The starting design is a nanobody set against a nucleotidyltransferase domain-containing protein from Actinomycetota. Structures and outcomes here are model predictions, so experiments might show different effects on binding.

Target: MAFPAGLPLGQLRAALRRAGALFAFVHGSRARDAHQPDADVDVAAWFGRRVASWEVELPAGVDLLVIDTAGLELAGRVAQHGVLLLDEDPPTRVAWQADRRKRYLDEAHRRAEFVSTVLGGG

Starting nanobody: QVQLQESGGGLVQAGGSLTLSCAVSGLIDDIWSVGWFRQAPGKEREFVAAINWIDGSTYYTDSVKGRFTISRDNAKNTVFLQMNSLKPEDTAVYYCAASGTVTGSLTEGLSYYNYWGQGTQVTVSS

The two are predicted to dock like this:
Amino acid sequence: MAFPAGLPLGQLRAALRRAGALFAFVHGSRARDAHQPDADVDVAAWFGRRVASWEVELPAGVDLLVIDTAGLELAGRVAQHGVLLLDEDPPTRVAWQADRRKRYLDEAHRRAEFVSTVLGGG
Amino acid sequence: QVQLQESGGGLVQAGGSLTLSCAVSGLIDDIWSVGWFRQAPGKEREFVAAINWIDGSTYYTDSVKGRFTISRDNAKNTVFLQMNSLKPEDTAVYYCAASGTVTGSLTEGLSYYNYWGQGTQVTVSS
């Protein structure tokens, strides 16, 4: 019996739901290189509990980011640019996403001011 | 378990425009990507454009960048290929294809795409 190449989408959603994810996004680079057929899919998931990424059983080909405790740079990029894949708790997801988007934009502005000041002196 | 039906092909003058449609039905929740391929007489089928069904990312072969736009209408489960500034070398049978696989290359040919439509003819006259 031959299995299909790659990971079926329904299997990914089912695995995330079984692992207890309350919402999840596809993130990272959206453009895949045409000659990289074994590239992993980047998934960011929120569990609402303490979870280490290596404790979550997911199919091969999935790079998991646990966004419950992710740093602002990664969490903010997910909140800003991620594509919603699973949403089992919309109120929590909306609140999380709004909060991280705001904090991410505030921090980006502050970093731009710092770089301008430092580089402009040089 | 996924069915694809192309439409919108026809005859158009060089420089003209045409919109192809691909109606997607069946187990649509299993779809990761939809693409367009084309085959000119005497040539092998080649990639034209693809769209990721989930995140909306789009991909184009170099010869159509800036002239063709792939898009979708979620309400109707339909993928479109808007073709502008058409050239005689765009003449081909255009095929819609779909894959339910989340890993791999959306621009890879026949082996990545599991479902295919019957094709629609586009003819560009000089």

Numbering runs sequentially along each chain, not by an antibody scheme. The binder's Trp32 (CDR1) rests on target Leu9 and Val26, while Ile54 and Asp55 (CDR2) meet target Val83. CDR3 forms backbone hydrogen bonds with target Leu7, Leu9 and Pro37. Every swap is made in the binder and judged against the baseline, the best design so far.

## Design 1

Problem: CDR2's Asp55 lies against target Val83. What follows from swapping aspartate 55 to glutamate?

Solution: Binding is less likely, by the model, which finds no reliable pose. The charge is unchanged, so the extra length may be the trouble.

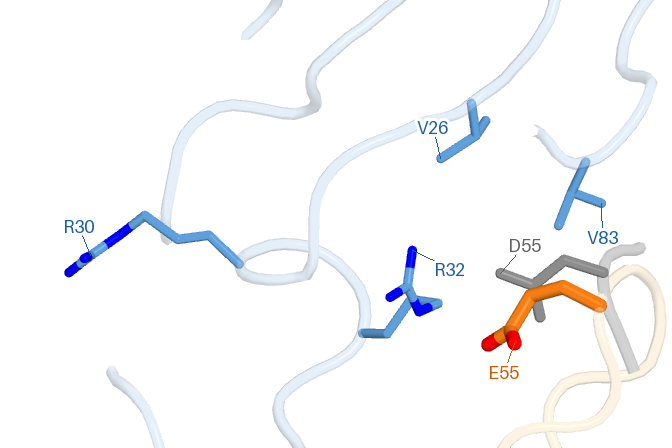
Aspartate 55 to glutamate near target Val26, Arg30, Arg32 and Val83, with the old side chain gray, the new orange and the target blue. Only one of the repeated predictions is pictured each time, with dashes for its possible hydrogen bonds; a bond that most other predictions lack is treated as absent in the text.

## Design 2

Problem: CDR2's Ser57 has no stable contact, and CDR3's Leu106 grazes target Arg32. What about serine 57 to glutamine with leucine 106 to tyrosine?

Solution: The predicted chance of binding hardly moves, so the baseline stays. Gln57 only brushes Arg32 and Tyr106 finds no lasting partner, suggesting both positions are peripheral.

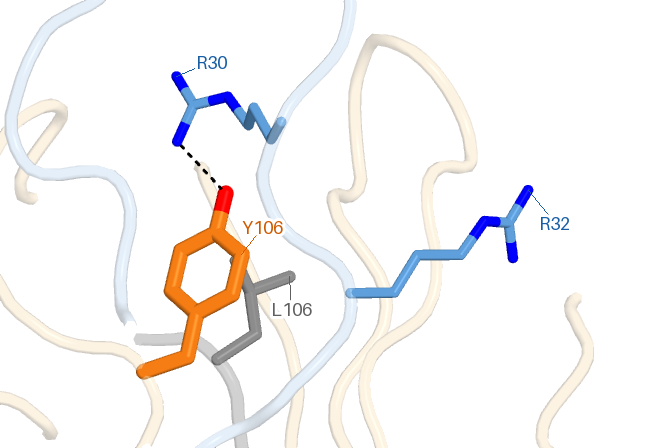
Leucine 106 to tyrosine, with target Arg30 and Arg32.

## Design 3

Problem: CDR3's Gly100 shares a backbone hydrogen bond with target Leu9. How does glycine 100 to alanine fare?

Solution: The model rates it less likely to bind and cannot place it with confidence. The loop may need a backbone shape that comes more easily to glycine.

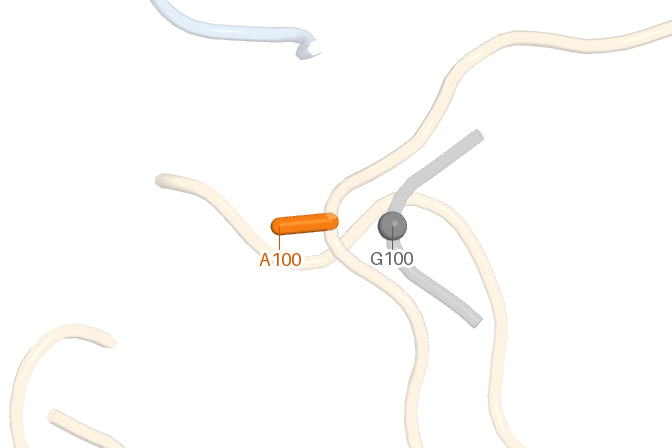
Glycine 100 to alanine, with no target residue near enough to draw.

## Design 4

Problem: CDR3's Thr103 hydrogen-bonds to the target's Leu7 backbone and touches its Gly61. What does threonine 103 to asparagine do?

Solution: Binding is about as likely, by the model, and the swap is dropped. The pose shifts, leaving Asn103 skimming target Pro37. New packing by binder Trp32 and Ile54 on target Val83 and Leu84 may offset the lost contacts.

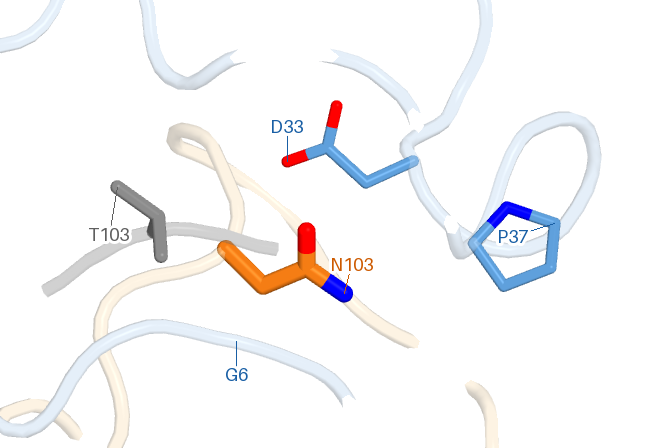
Threonine 103 to asparagine, with target Gly6, Asp33 and Pro37.

## Design 5

Problem: In CDR3, Gly100 bonds through its backbone to target Leu9, and Gly104 to target Arg32 and Pro37. What happens with glycine 100 to asparagine plus glycine 104 to tyrosine?

Solution: This design is more likely to bind, by the model, and becomes the baseline. In a shifted pose, Asn100 keeps the Leu9 bond. Tyr104 nestles against target Val26, Arg30, Asp33 and Val41, hydrogen-bonding to the backbone of His27 and Asp42. A ring with a polar tip plausibly suits this mixed surface, though the pair alone cannot assign credit.

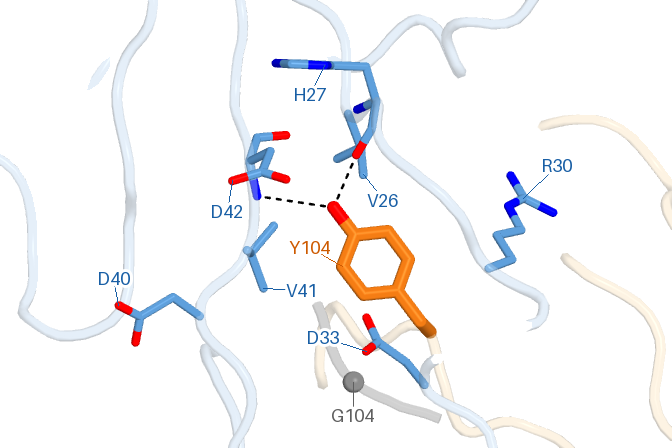
Glycine 104 to tyrosine, with target Val26, His27, Arg30, Asp33, Val41 and Asp42.

## Design 6

Problem: Binder Tyr104 spans that mixed surface, from Val26 to Asp42. What comes of tyrosine 104 to glycine, keeping Asn100?

Solution: The model finds binding far less likely, so tyrosine stays. Gly104 manages just a backbone bond to target Arg30. The tyrosine therefore probably drives the pair's gain.

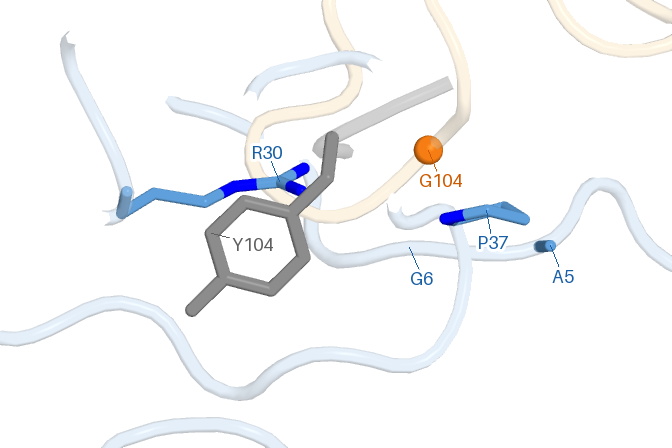
Tyrosine 104 to glycine, with target Ala5, Gly6, Arg30 and Pro37.

## Design 7

Problem: Binder Asn100 holds the backbone bond to target Leu9. What is the effect of asparagine 100 to tryptophan?

Solution: Predicted binding becomes far less likely, and no dependable pose emerges. Since alanine also loses, bulk is probably not the whole story. Glycine and asparagine both adopt backbone angles awkward for most residues, which may matter here.

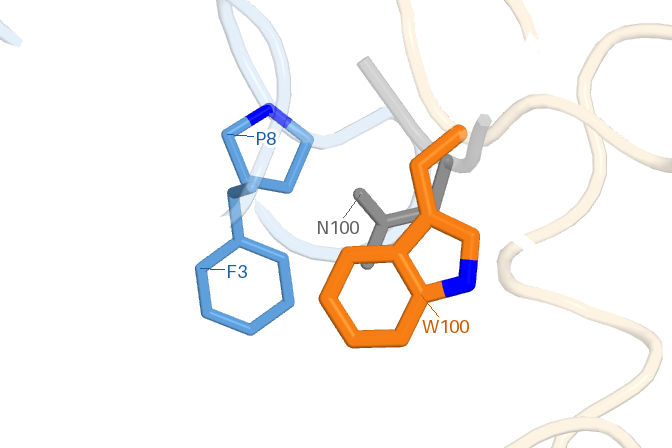
Asparagine 100 to tryptophan, with target Phe3 and Pro8.

## Design 8

Problem: Binder Asp55 now forms a salt bridge with target Arg30 while touching Val83. How does aspartate 55 to arginine compare?

Solution: By the model, it is less likely to bind and is set aside. Arg55 lies on target Val26, the bridge is gone, and binder Trp32 loses Val83. Glutamate loses too, so length may matter more than charge.

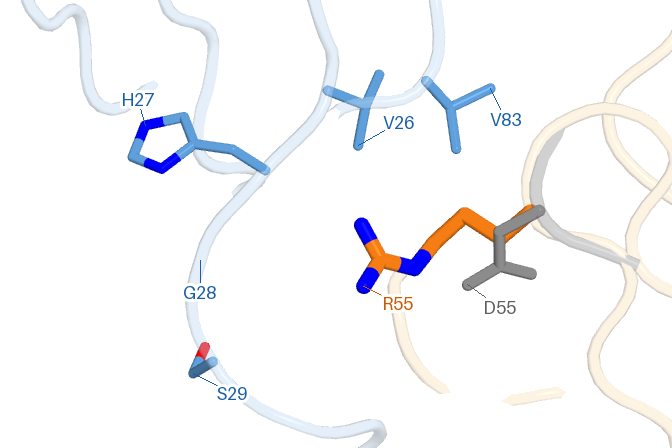
Aspartate 55 to arginine, with target Val26, His27, Gly28, Ser29 and Val83.

## Design 9

Problem: CDR3's Ser105 hydrogen-bonds to the target's Asp33 backbone. What about serine 105 to asparagine?

Solution: The model sees little difference, and serine remains. Asn105 leans on target Pro37 instead, apparently an even trade.

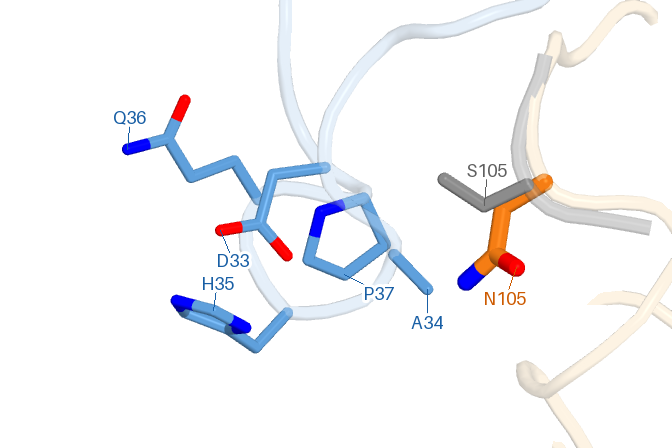
Serine 105 to asparagine, with target Asp33 through Pro37.

## Design 10

Problem: CDR1's Asp29 bonds through its backbone to target Arg13. What follows from aspartate 29 to glutamate?

Solution: Binding is roughly as likely as before, by the model, leaving the baseline in place. Glu29 keeps the bond, which presumably depends little on the side chain.

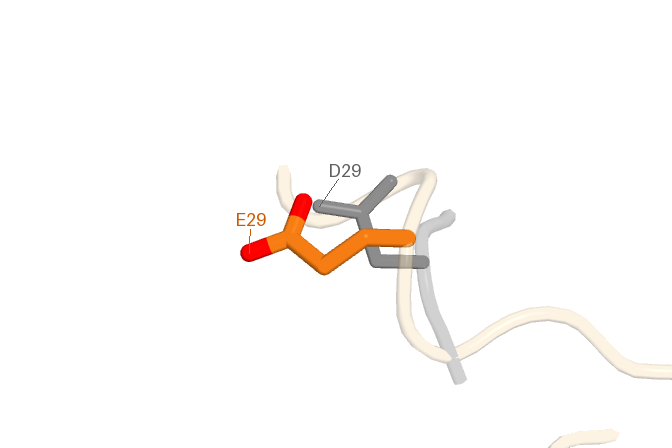
Aspartate 29 to glutamate, with no target residue within drawing range.

## Design 11

Problem: CDR1's Trp32 touches target Leu9, Val26, Val83 and Leu85. How does tryptophan 32 to valine fare?

Solution: It is far less likely to bind, by the model, and is discarded. Its pose is uncertain. Valine is hydrophobic but probably too small to cover this patch.

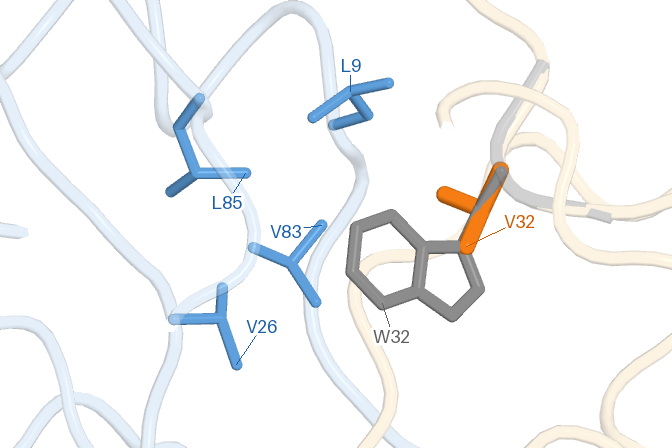
Tryptophan 32 to valine, with target Leu9, Val26, Val83 and Leu85.

## Design 12

Problem: In CDR3, Glu108 grazes target Ala34, while Tyr112 rests on target Ala5 and Pro37 and hydrogen-bonds to the latter's backbone. What about glutamate 108 to glutamine with tyrosine 112 to phenylalanine?

Solution: The predicted outlook is much the same, and neither swap is kept. Gln108 stays marginal. Phe112 retains only the Pro37 packing, hinting that the hydroxyl is dispensable.

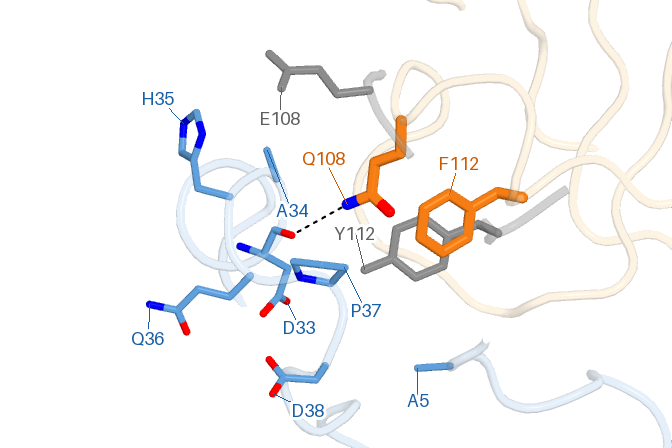
Tyrosine 112 to phenylalanine and glutamate 108 to glutamine, with target Ala5 and Asp33 through Asp38.

## Design 13

Problem: Binder Asp55 pairs with target Arg30 and touches Val83. What does aspartate 55 to glycine do?

Solution: The model makes binding more likely, giving a new baseline. Gly55 merely brushes target Leu84, but binder Asn52 now meets Val83 and hydrogen-bonds to the Leu84 backbone, while binder Ile54 moves from Val83 to Leu84. Removing the side chain seems to let CDR2 settle against this strand, outweighing the salt bridge.

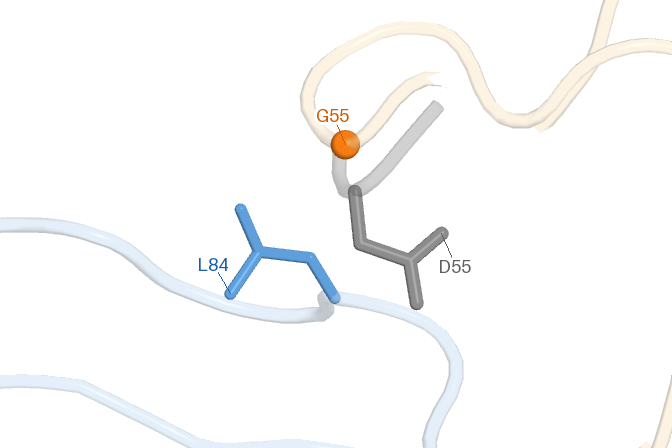
Aspartate 55 to glycine, with target Leu84.

## Design 14

Problem: CDR2's Ile54 sits on target Leu84 and Leu85. What comes of isoleucine 54 to leucine?

Solution: Leucine is carried forward, as this design is more likely to bind, by the model. Leu54 keeps both contacts and adds target Leu86. Branching farther from the backbone may fit this hydrophobic strand better.

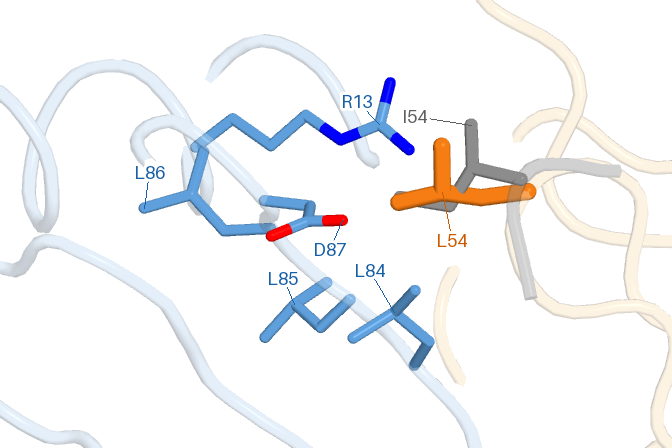
Isoleucine 54 to leucine, with target Arg13 and Leu84 through Asp87.

## Design 15

Problem: Binder Asn52 touches target Val83 and bonds to the Leu84 backbone, while binder Glu108 skims target Arg30. What happens with asparagine 52 to methionine plus glutamate 108 to tyrosine?

Solution: Binding is less likely, by the model, so the baseline stands. Met52 just grazes Val83, and Tyr108 has no consistent partner. The pose shifts, breaking CDR3's backbone bonds to target Leu7 and Leu9. Losing asparagine's hydrogen bond may contribute, but neither swap is tested alone.

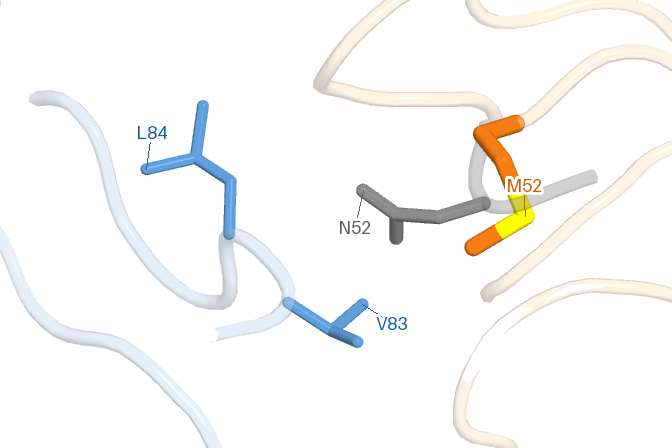
Asparagine 52 to methionine, with target Val83 and Leu84.

## What the target wants

The best is design 14, carrying Leu54, Gly55, Asn100 and Tyr104. By the model, it is far more likely to bind than the start, and its interface is confidently predicted.

Final nanobody: QVQLQESGGGLVQAGGSLTLSCAVSGLIDDIWSVGWFRQAPGKEREFVAAINWLGGSTYYTDSVKGRFTISRDNAKNTVFLQMNSLKPEDTAVYYCAASNTVTYSLTEGLSYYNYWGQGTQVTVSS

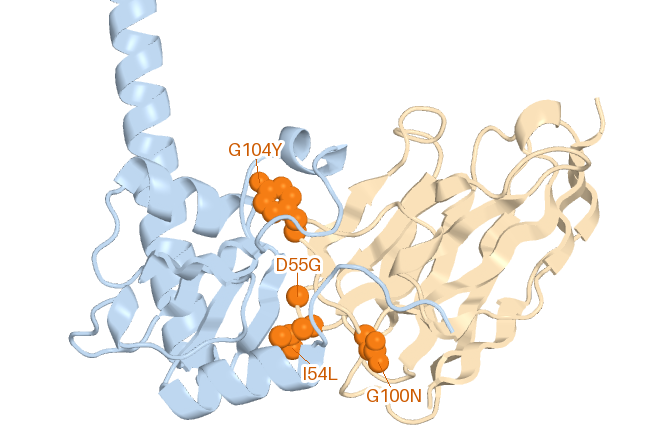
The final complex, with the target pale blue, the binder pale orange and side chains differing from the start as orange spheres.

The predictions favor a large aromatic at binder position 32, covering target Leu9, Val26, Val83 and Leu85. Along the target's Val83 to Leu86 strand, they favor leucine at 54, glycine at 55 and probably a hydrogen-bonding asparagine at 52. In CDR3, they favor keeping the backbone bonds from Asn100 and Val102 to target Leu9 and Leu7. Tyrosine is preferred at 104, although its contacts vary between designs and it finally packs on target Asp40.

They argue against shrinking Trp32 or Tyr104, long charged side chains at 55, and alanine or tryptophan at 100.